# Nanobody substitutions against an acyl carrier protein

The surface this nanobody covers is a patch of helices and loops, where hydrophobic side chains lie among charged ones, most of them acidic. It belongs to the target, an acyl carrier protein from Comamonadaceae. Nobody has measured binding here: every structure and outcome is a computed prediction.

Target sequence: MPAFVRAFTDLLAAGALWISRPGIRAPGPFRGRPCQGRAWRRAFPHAGKEEIRDFLDMFAGSFLLHAGERLRFAPEDRILDVYAARYPRKGGLGVDAMELEVLALETRGRYGVDLEAIWSEHLTLGELFAACRSGERLPPR

Starting nanobody: QLQLVESGGGLVQAGGSMRLSCAASRNLNPYEVGWHRQAPGKQRELVAKILSDITDYADSVKGRFTISRDNTKNTVYLQMNSLKVEDTAVYYCAAKDIFTGATYWGQGTQVTVSS

Modelled complex:
Amino acid sequence: MPAFVRAFTDLLAAGALWISRPGIRAPGPFRGRPCQGRAWRRAFPHAGKEEIRDFLDMFAGSFLLHAGERLRFAPEDRILDVYAARYPRKGGLGVDAMELEVLALETRGRYGVDLEAIWSEHLTLGELFAACRSGERLPPR
Amino acid sequence: QLQLVESGGGLVQAGGSMRLSCAASRNLNPYEVGWHRQAPGKQRELVAKILSDITDYADSVKGRFTISRDNTKNTVYLQMNSLKVEDTAVYYCAAKDIFTGATYWGQGTQVTVSS
Repeated sequence: MPAFVRAFTDLLAAGALWISRPGIRAPGPFRGRPCQGRAWRRAFPHAGKEEIRDFLDMFAGSFLLHAGERLRFAPEDRILDVYAARYPRKGGLGVDAMELEVLALETRGRYGVDLEAIWSEHLTLGELFAACRSGERLPPR
Repeated sequence: QLQLVESGGGLVQAGGSMRLSCAASRNLNPYEVGWHRQAPGKQRELVAKILSDITDYADSVKGRFTISRDNTKNTVYLQMNSLKVEDTAVYYCAAKDIFTGATYWGQGTQVTVSS
């Protein structure tokens, strides 16, 4: 294998390692919580098993969380409380947080839901999930 | 478009208090609003920010400054207590749309703290 091809693949591997770094743990009061899967199934008894998982993977990914943290969050959790726990006041100023922007893009892209249109400062994960499940679906063409 | 107008600046003695206001042309949900300041010859710095009931402050102003919001007036306030000469700057209000990242700035208001 030519040396430049090996050097190129080594560069990609180094970049992939950097990109593939484990996501962060759930922040503050959400860290170390018991699995919330029962809370989700109780709140949404008619949701498919994969619907809840896919939604929580989207949310966790938008907040750069490790995939294993998705079940630290309950339907009653307020989205702004997760955001605030991510950015504690002791960290000072100047951090440009993109998590809500990413969440809005992902919610629109995956579910056709305009997060800005339904947004309130009290919006919970369960309410967002409900909107994602009931999002307007045009008949198949 | 969001328009922001600052008011309340002026001259105050060290140890005194002052309240700045940032009036917005529309509802500030879903905006994150920040007070920034720029002293002569220095870079602009974030002093305080608010999103809903969530606030954050620069270490240099913690315990002395309080940011608050009145949604019925579309206005954000910065209450500045125990003022120091080092707080002398032009204070700017900025609002960032949390879903698009679009940021809007006011024209600034001068705060001068005399010893």

Residues are numbered sequentially along each chain, without an antibody numbering scheme. Each trial makes substitutions in the reference, meaning the best binder so far, beginning with the starting nanobody.

## 1. D56S and F99S

Where does the variant with D56S and F99S stand relative to the reference? Far behind it in predicted binding.

In the reference, D56 in CDR2 rests against target R89 and L93, while F99 in CDR3 nestles among target A104, L115, E116 and W119. With both serines, the binder cannot be placed reliably. Losing the large ring is a plausible cause, but this trial cannot separate the substitutions.

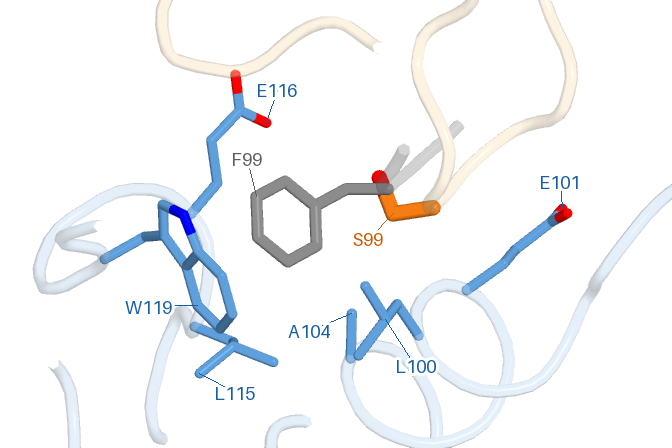
F99S is laid onto the reference pose near target L100, A104, L115 and W119, with the old side chain gray, the new one orange and target residues blue. These views use one predicted model apiece and draw its polar contacts as dashes; the text counts only contacts that most of the models share.

## 2. F99K

How does F99K look for binding? Very poor: predicted binding deteriorates sharply.

This substitution alone leaves the binder without a dependable pose. Lysine is long but flexible and charged, so it probably cannot replace a flat, nonpolar ring against target A104, L115 and W119, even with acidic E116 nearby.

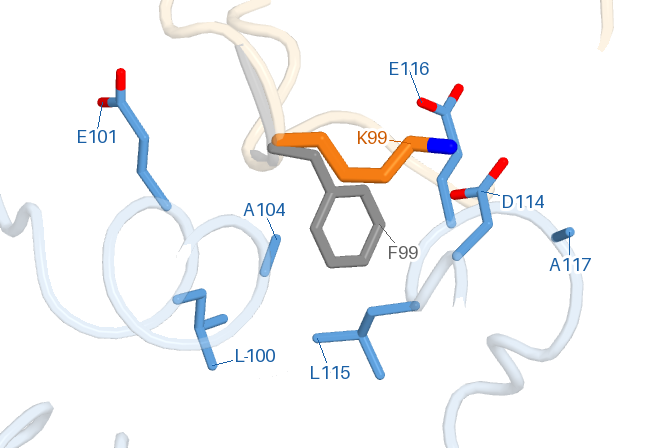
F99K is overlaid on the reference pose beside target L100, E101, A104, L115 and E116.

## 3. D53E and Y57S

Would D53E with Y57S compromise the binder's hold? Unlikely; the predicted hold stays about the same, and the reference is kept.

Both positions are in CDR2. Glutamate preserves the salt bridge from binder position 53 to target R78, though it also nears the like charge of target D81. Binder Y57 only grazes target L93, so little seems lost when serine makes no lasting contact.

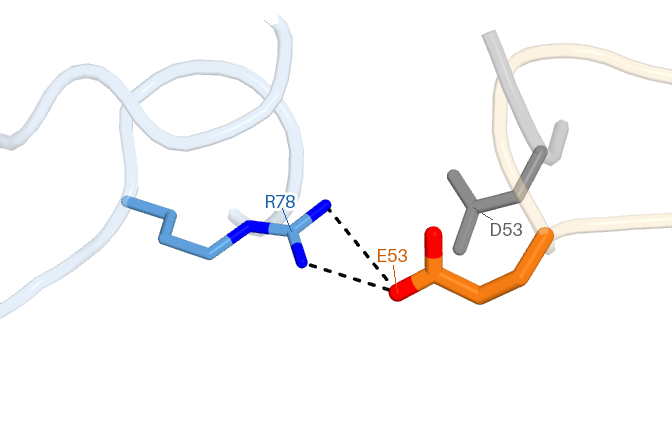
D53E is shown with target R78.

## 4. F99N

For someone choosing a variant to order, does F99N bind better or worse than the reference? Much worse; predicted binding drops steeply.

Once again, no trustworthy pose emerges. Asparagine is neutral, which suggests that lysine's charge is not the whole problem: a small polar amide probably cannot fill the hydrophobic site around target L115 and W119.

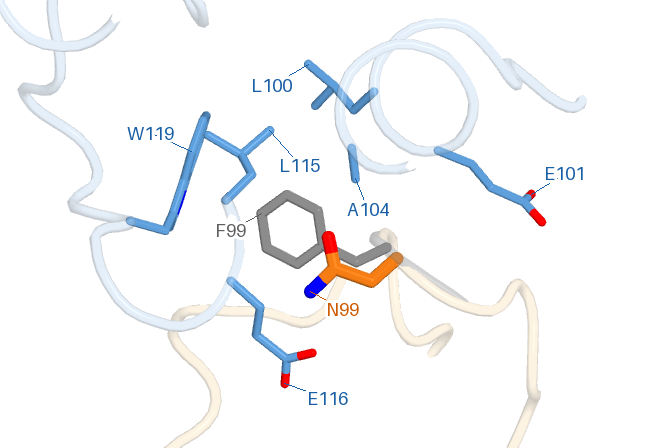
F99N is superimposed on the reference pose among target L100, A104, L115, E116 and W119.

## 5. K49R and F99Y

Where does K49R with F99Y place the binder? Far behind the reference in computed binding.

In the reference, K49 in CDR2 lies against target L93. Arginine keeps its charge, and tyrosine keeps the ring of binder F99 while adding a hydroxyl. Conservative as both look, the variant has no reliable pose, so there are no new contacts to show which is responsible.

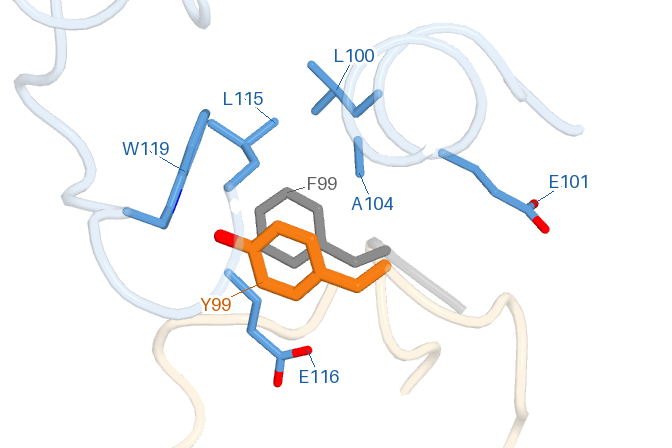
F99Y is laid onto the reference pose with target L100, A104, L115, E116 and W119.

## 6. D53I and A58W

How do D53I and A58W look together? Very poor, with a large fall in predicted binding.

Isoleucine cannot form the salt bridge to target R78, and tryptophan adds great bulk in CDR2 where alanine just brushes target L93. The binder's placement becomes uncertain, and either substitution could contribute.

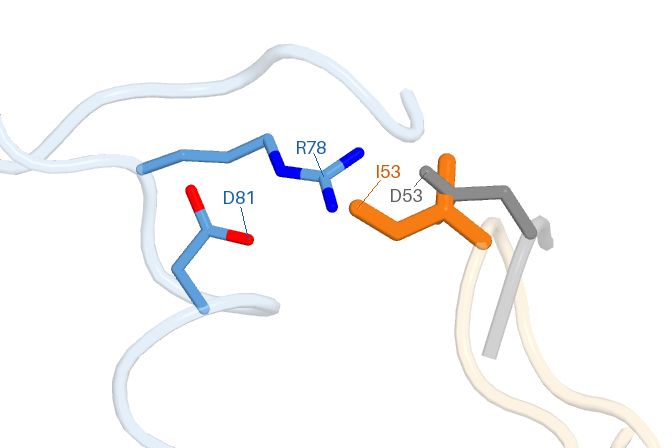
D53I is overlaid on the reference pose near target R78 and D81.

## 7. L51Q and A58Y

Would L51Q with A58Y loosen the hold on the target? Yes, the prediction is a severely weakened hold.

L51 in CDR2 normally sits against L80 and Y83 in a target helix. Glutamine makes that side chain polar, while tyrosine enlarges binder position 58, and no convincing pose results. Lost hydrophobic packing, crowding near target L93 or both could explain it.

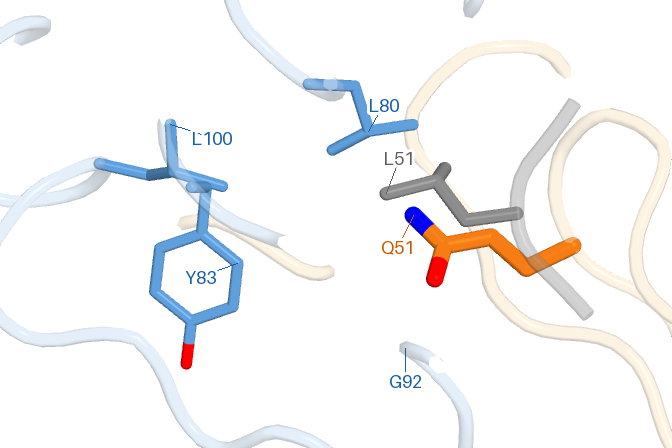
L51Q appears with target L80, Y83, G92 and L100.

## 8. D53T

Is D53T a better or worse binder to order than the reference? Neither; predicted binding is about the same, so aspartate stays.

Threonine gives up the salt bridge to target R78 and makes no stable contact in its place. The bridge therefore seems dispensable, and its loss alone is unlikely to explain trial 6.

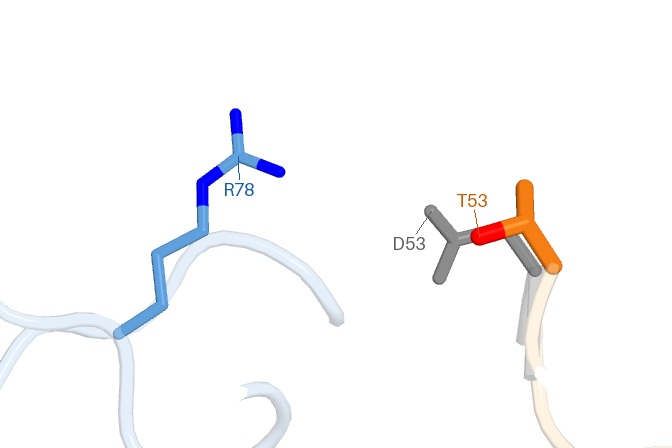
D53T is shown beside target R78.

## 9. S52A and T55I

Where does the variant with S52A and T55I stand? Ahead in predicted binding, and it becomes the reference.

In CDR2, alanine loses serine's hydrogen bond to target E121 but still rests against that residue. Isoleucine loses threonine's hydrogen bonds to target R89 and finds no steady partner. The contacts do not explain the gain, and neither substitution can be credited alone.

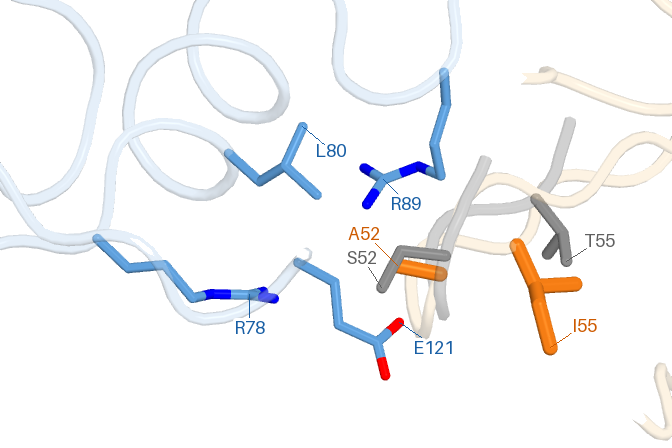
S52A and T55I are shown with target R78, L80, R89 and E121.

## 10. D97N

How does D97N look for binding? Promising: predicted binding improves, and the substitution is carried forward.

D97 in CDR3 holds a negative charge close to target E116. Asparagine, similar in size but neutral, forms a hydrogen bond there, probably turning repulsion into attraction. Elsewhere, binder I54 gains contact with target Y83, and binder F99 with target L100. Binder L51 and I54 lose their packing against target L80, and binder G101 loses a backbone hydrogen bond to target E101.

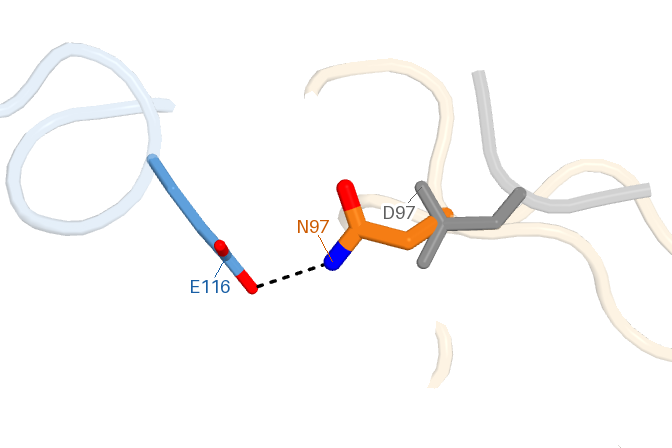
D97N is shown with target E116.

## 11. Y57M and I98V

Would Y57M with I98V compromise the hold? Probably not; the modelled hold is about the same, and neither is adopted.

Methionine, like tyrosine, only skims the target loop around G92 and L93. In CDR3, the shorter valine loses contact with target W119 but keeps the packing against L100 and the backbone hydrogen bond with E101 on the target. Those remaining contacts may be enough.

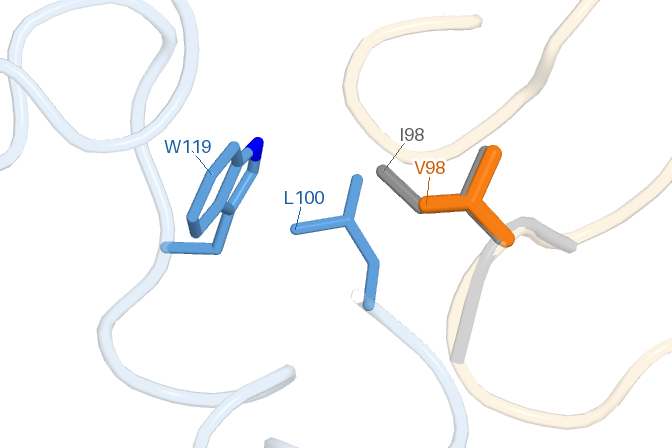
I98V appears with target L100 and W119.

## 12. L51K and F99W

If ordered, would the variant with L51K and F99W be expected to bind better or worse than the reference? Far worse.

The binder takes a different pose. Its position 51 trades packing against target Y83 for a salt bridge with target E116. Tryptophan retains phenylalanine's partners, adds target A97 and E101, and forms hydrogen bonds to E101 and, through backbone, W119. More contacts in an altered pose need not mean a better fit, and either substitution could drive the shift.

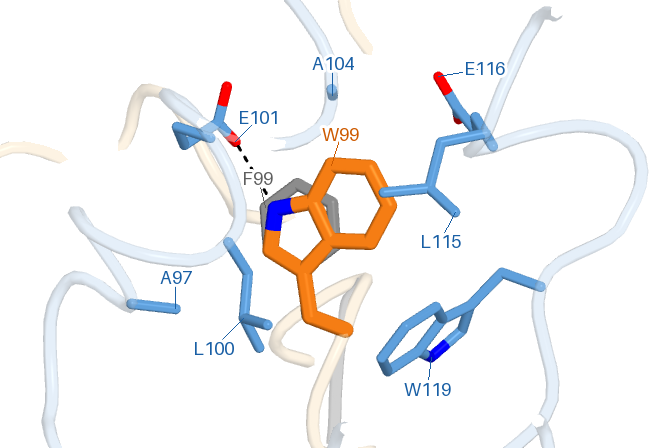
F99W is shown with the old binder laid onto the new pose, near target A97, L100, E101, L115 and W119.

## 13. E32Q and K96R

Where do E32Q and K96R leave the binder relative to the reference? Ahead in computed binding, so both are carried forward.

E32 in CDR1 has no consistent target contact, whereas glutamine forms a hydrogen bond to target D96. In CDR3, K96R moves a salt bridge from target D96 to target E101. Binder K49 now pairs with target D96, while framework R69 loses its bridge to target E121. Removing a negative charge and rearranging the positive ones plausibly suits this acidic patch, though the credit belongs to the pair.

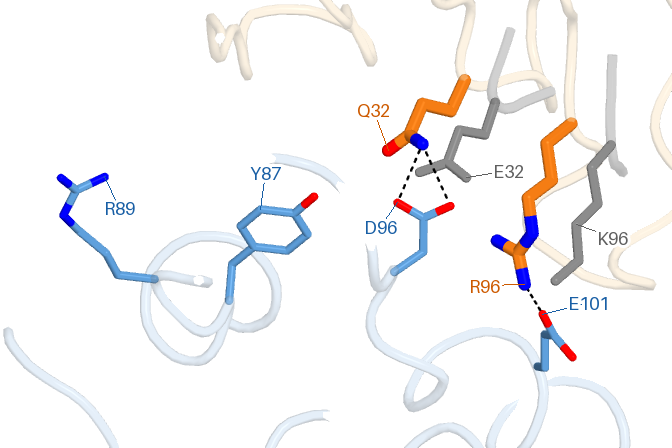
K96R and E32Q are shown with target Y87, R89, D96 and E101.

## 14. N29D and A52G

How do N29D and A52G look for binding? Unremarkable: predicted binding is about unchanged, and the reference stays.

N29 in CDR1 forms a hydrogen bond to the backbone of target W119, and aspartate also makes a backbone hydrogen bond with that residue. Glycine reduces alanine's packing against target E121 to a light touch on E121 and L80. Binder R69 regains its salt bridge to target E121, so small effects may cancel.

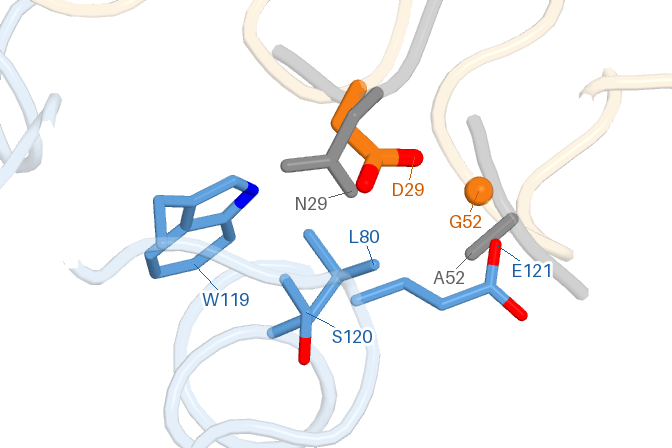
N29D and A52G appear with target L80, W119, S120 and E121.

## 15. A52N

Would A52N compromise the binder's hold? Yes, the predicted hold weakens, so alanine stays.

Asparagine keeps the contact with target E121 and also reaches target L80. The contacts alone do not explain the loss, but a larger polar group may fit awkwardly beside that leucine.

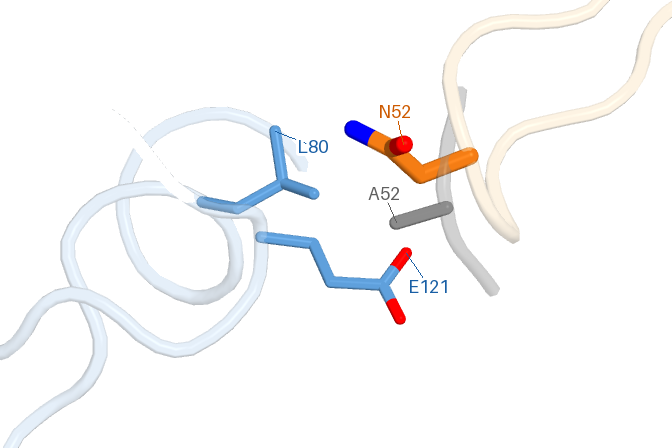
A52N is shown with target L80 and E121.

## 16. F99Y

As a candidate to order, does F99Y alone bind better or worse than the reference? Far worse; predicted binding drops sharply.

Tyrosine touches the same target residues as phenylalanine: L100, A104, L115, E116 and W119. However, binder N29 loses its hydrogen bond to the backbone of target W119. The hydroxyl may be hard to accommodate in this largely nonpolar site, although the contacts say little about why the penalty is so large.

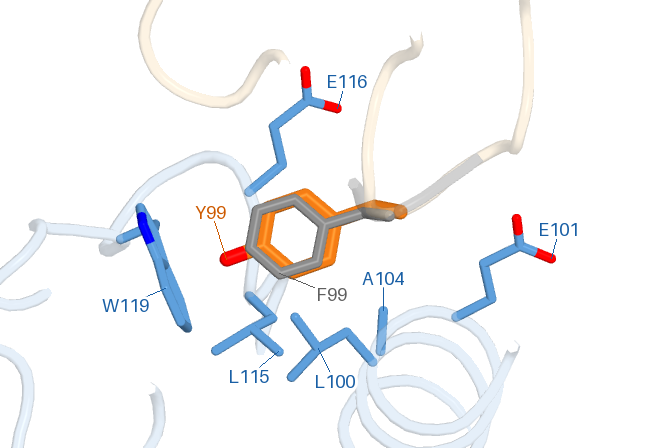
F99Y appears among target L100, A104, L115, E116 and W119.

## What this target wants from a binder

The best design is the one from trial 13, carrying E32Q, S52A, T55I, K96R and D97N. Its predicted binding is far better than that of the starting nanobody, and its interface is modelled with confidence.

Final sequence: QLQLVESGGGLVQAGGSMRLSCAASRNLNPYQVGWHRQAPGKQRELVAKILADIIDYADSVKGRFTISRDNTKNTVYLQMNSLKVEDTAVYYCAARNIFTGATYWGQGTQVTVSS

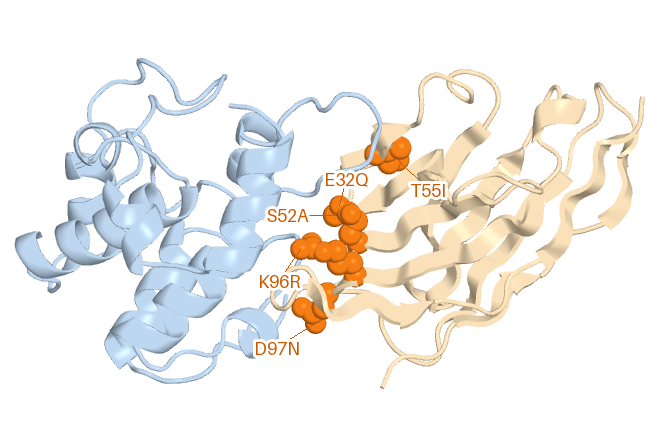
The whole final complex shows the target in pale blue and the binder in pale orange, with side chains that differ from the start as orange spheres.

Above all, the predictions favor phenylalanine at binder position 99, against target L100, A104, L115, E116 and W119. Lysine, asparagine and tyrosine each fare far worse alone, as do serine and tryptophan within pairs. Further nonpolar packing comes from binder I98 on target L100 and W119, binder L51 on target L80 and Y83, and binder I54 on target A84.

Facing the target's acidic D96, E101 and E116, the predictions favor neutral hydrogen bonders or positive charges: binder Q32 and K49 for the first, R96 for the second and N97 for the third. They also favor a small residue at binder position 52, while the salt bridge from binder D53 appears optional.

The choices to avoid in the binder are replacing F99, aspartate at 97 and asparagine at 52. Polar residues at 51 and bulky aromatics at 58 also look risky, though that evidence comes only from paired substitutions.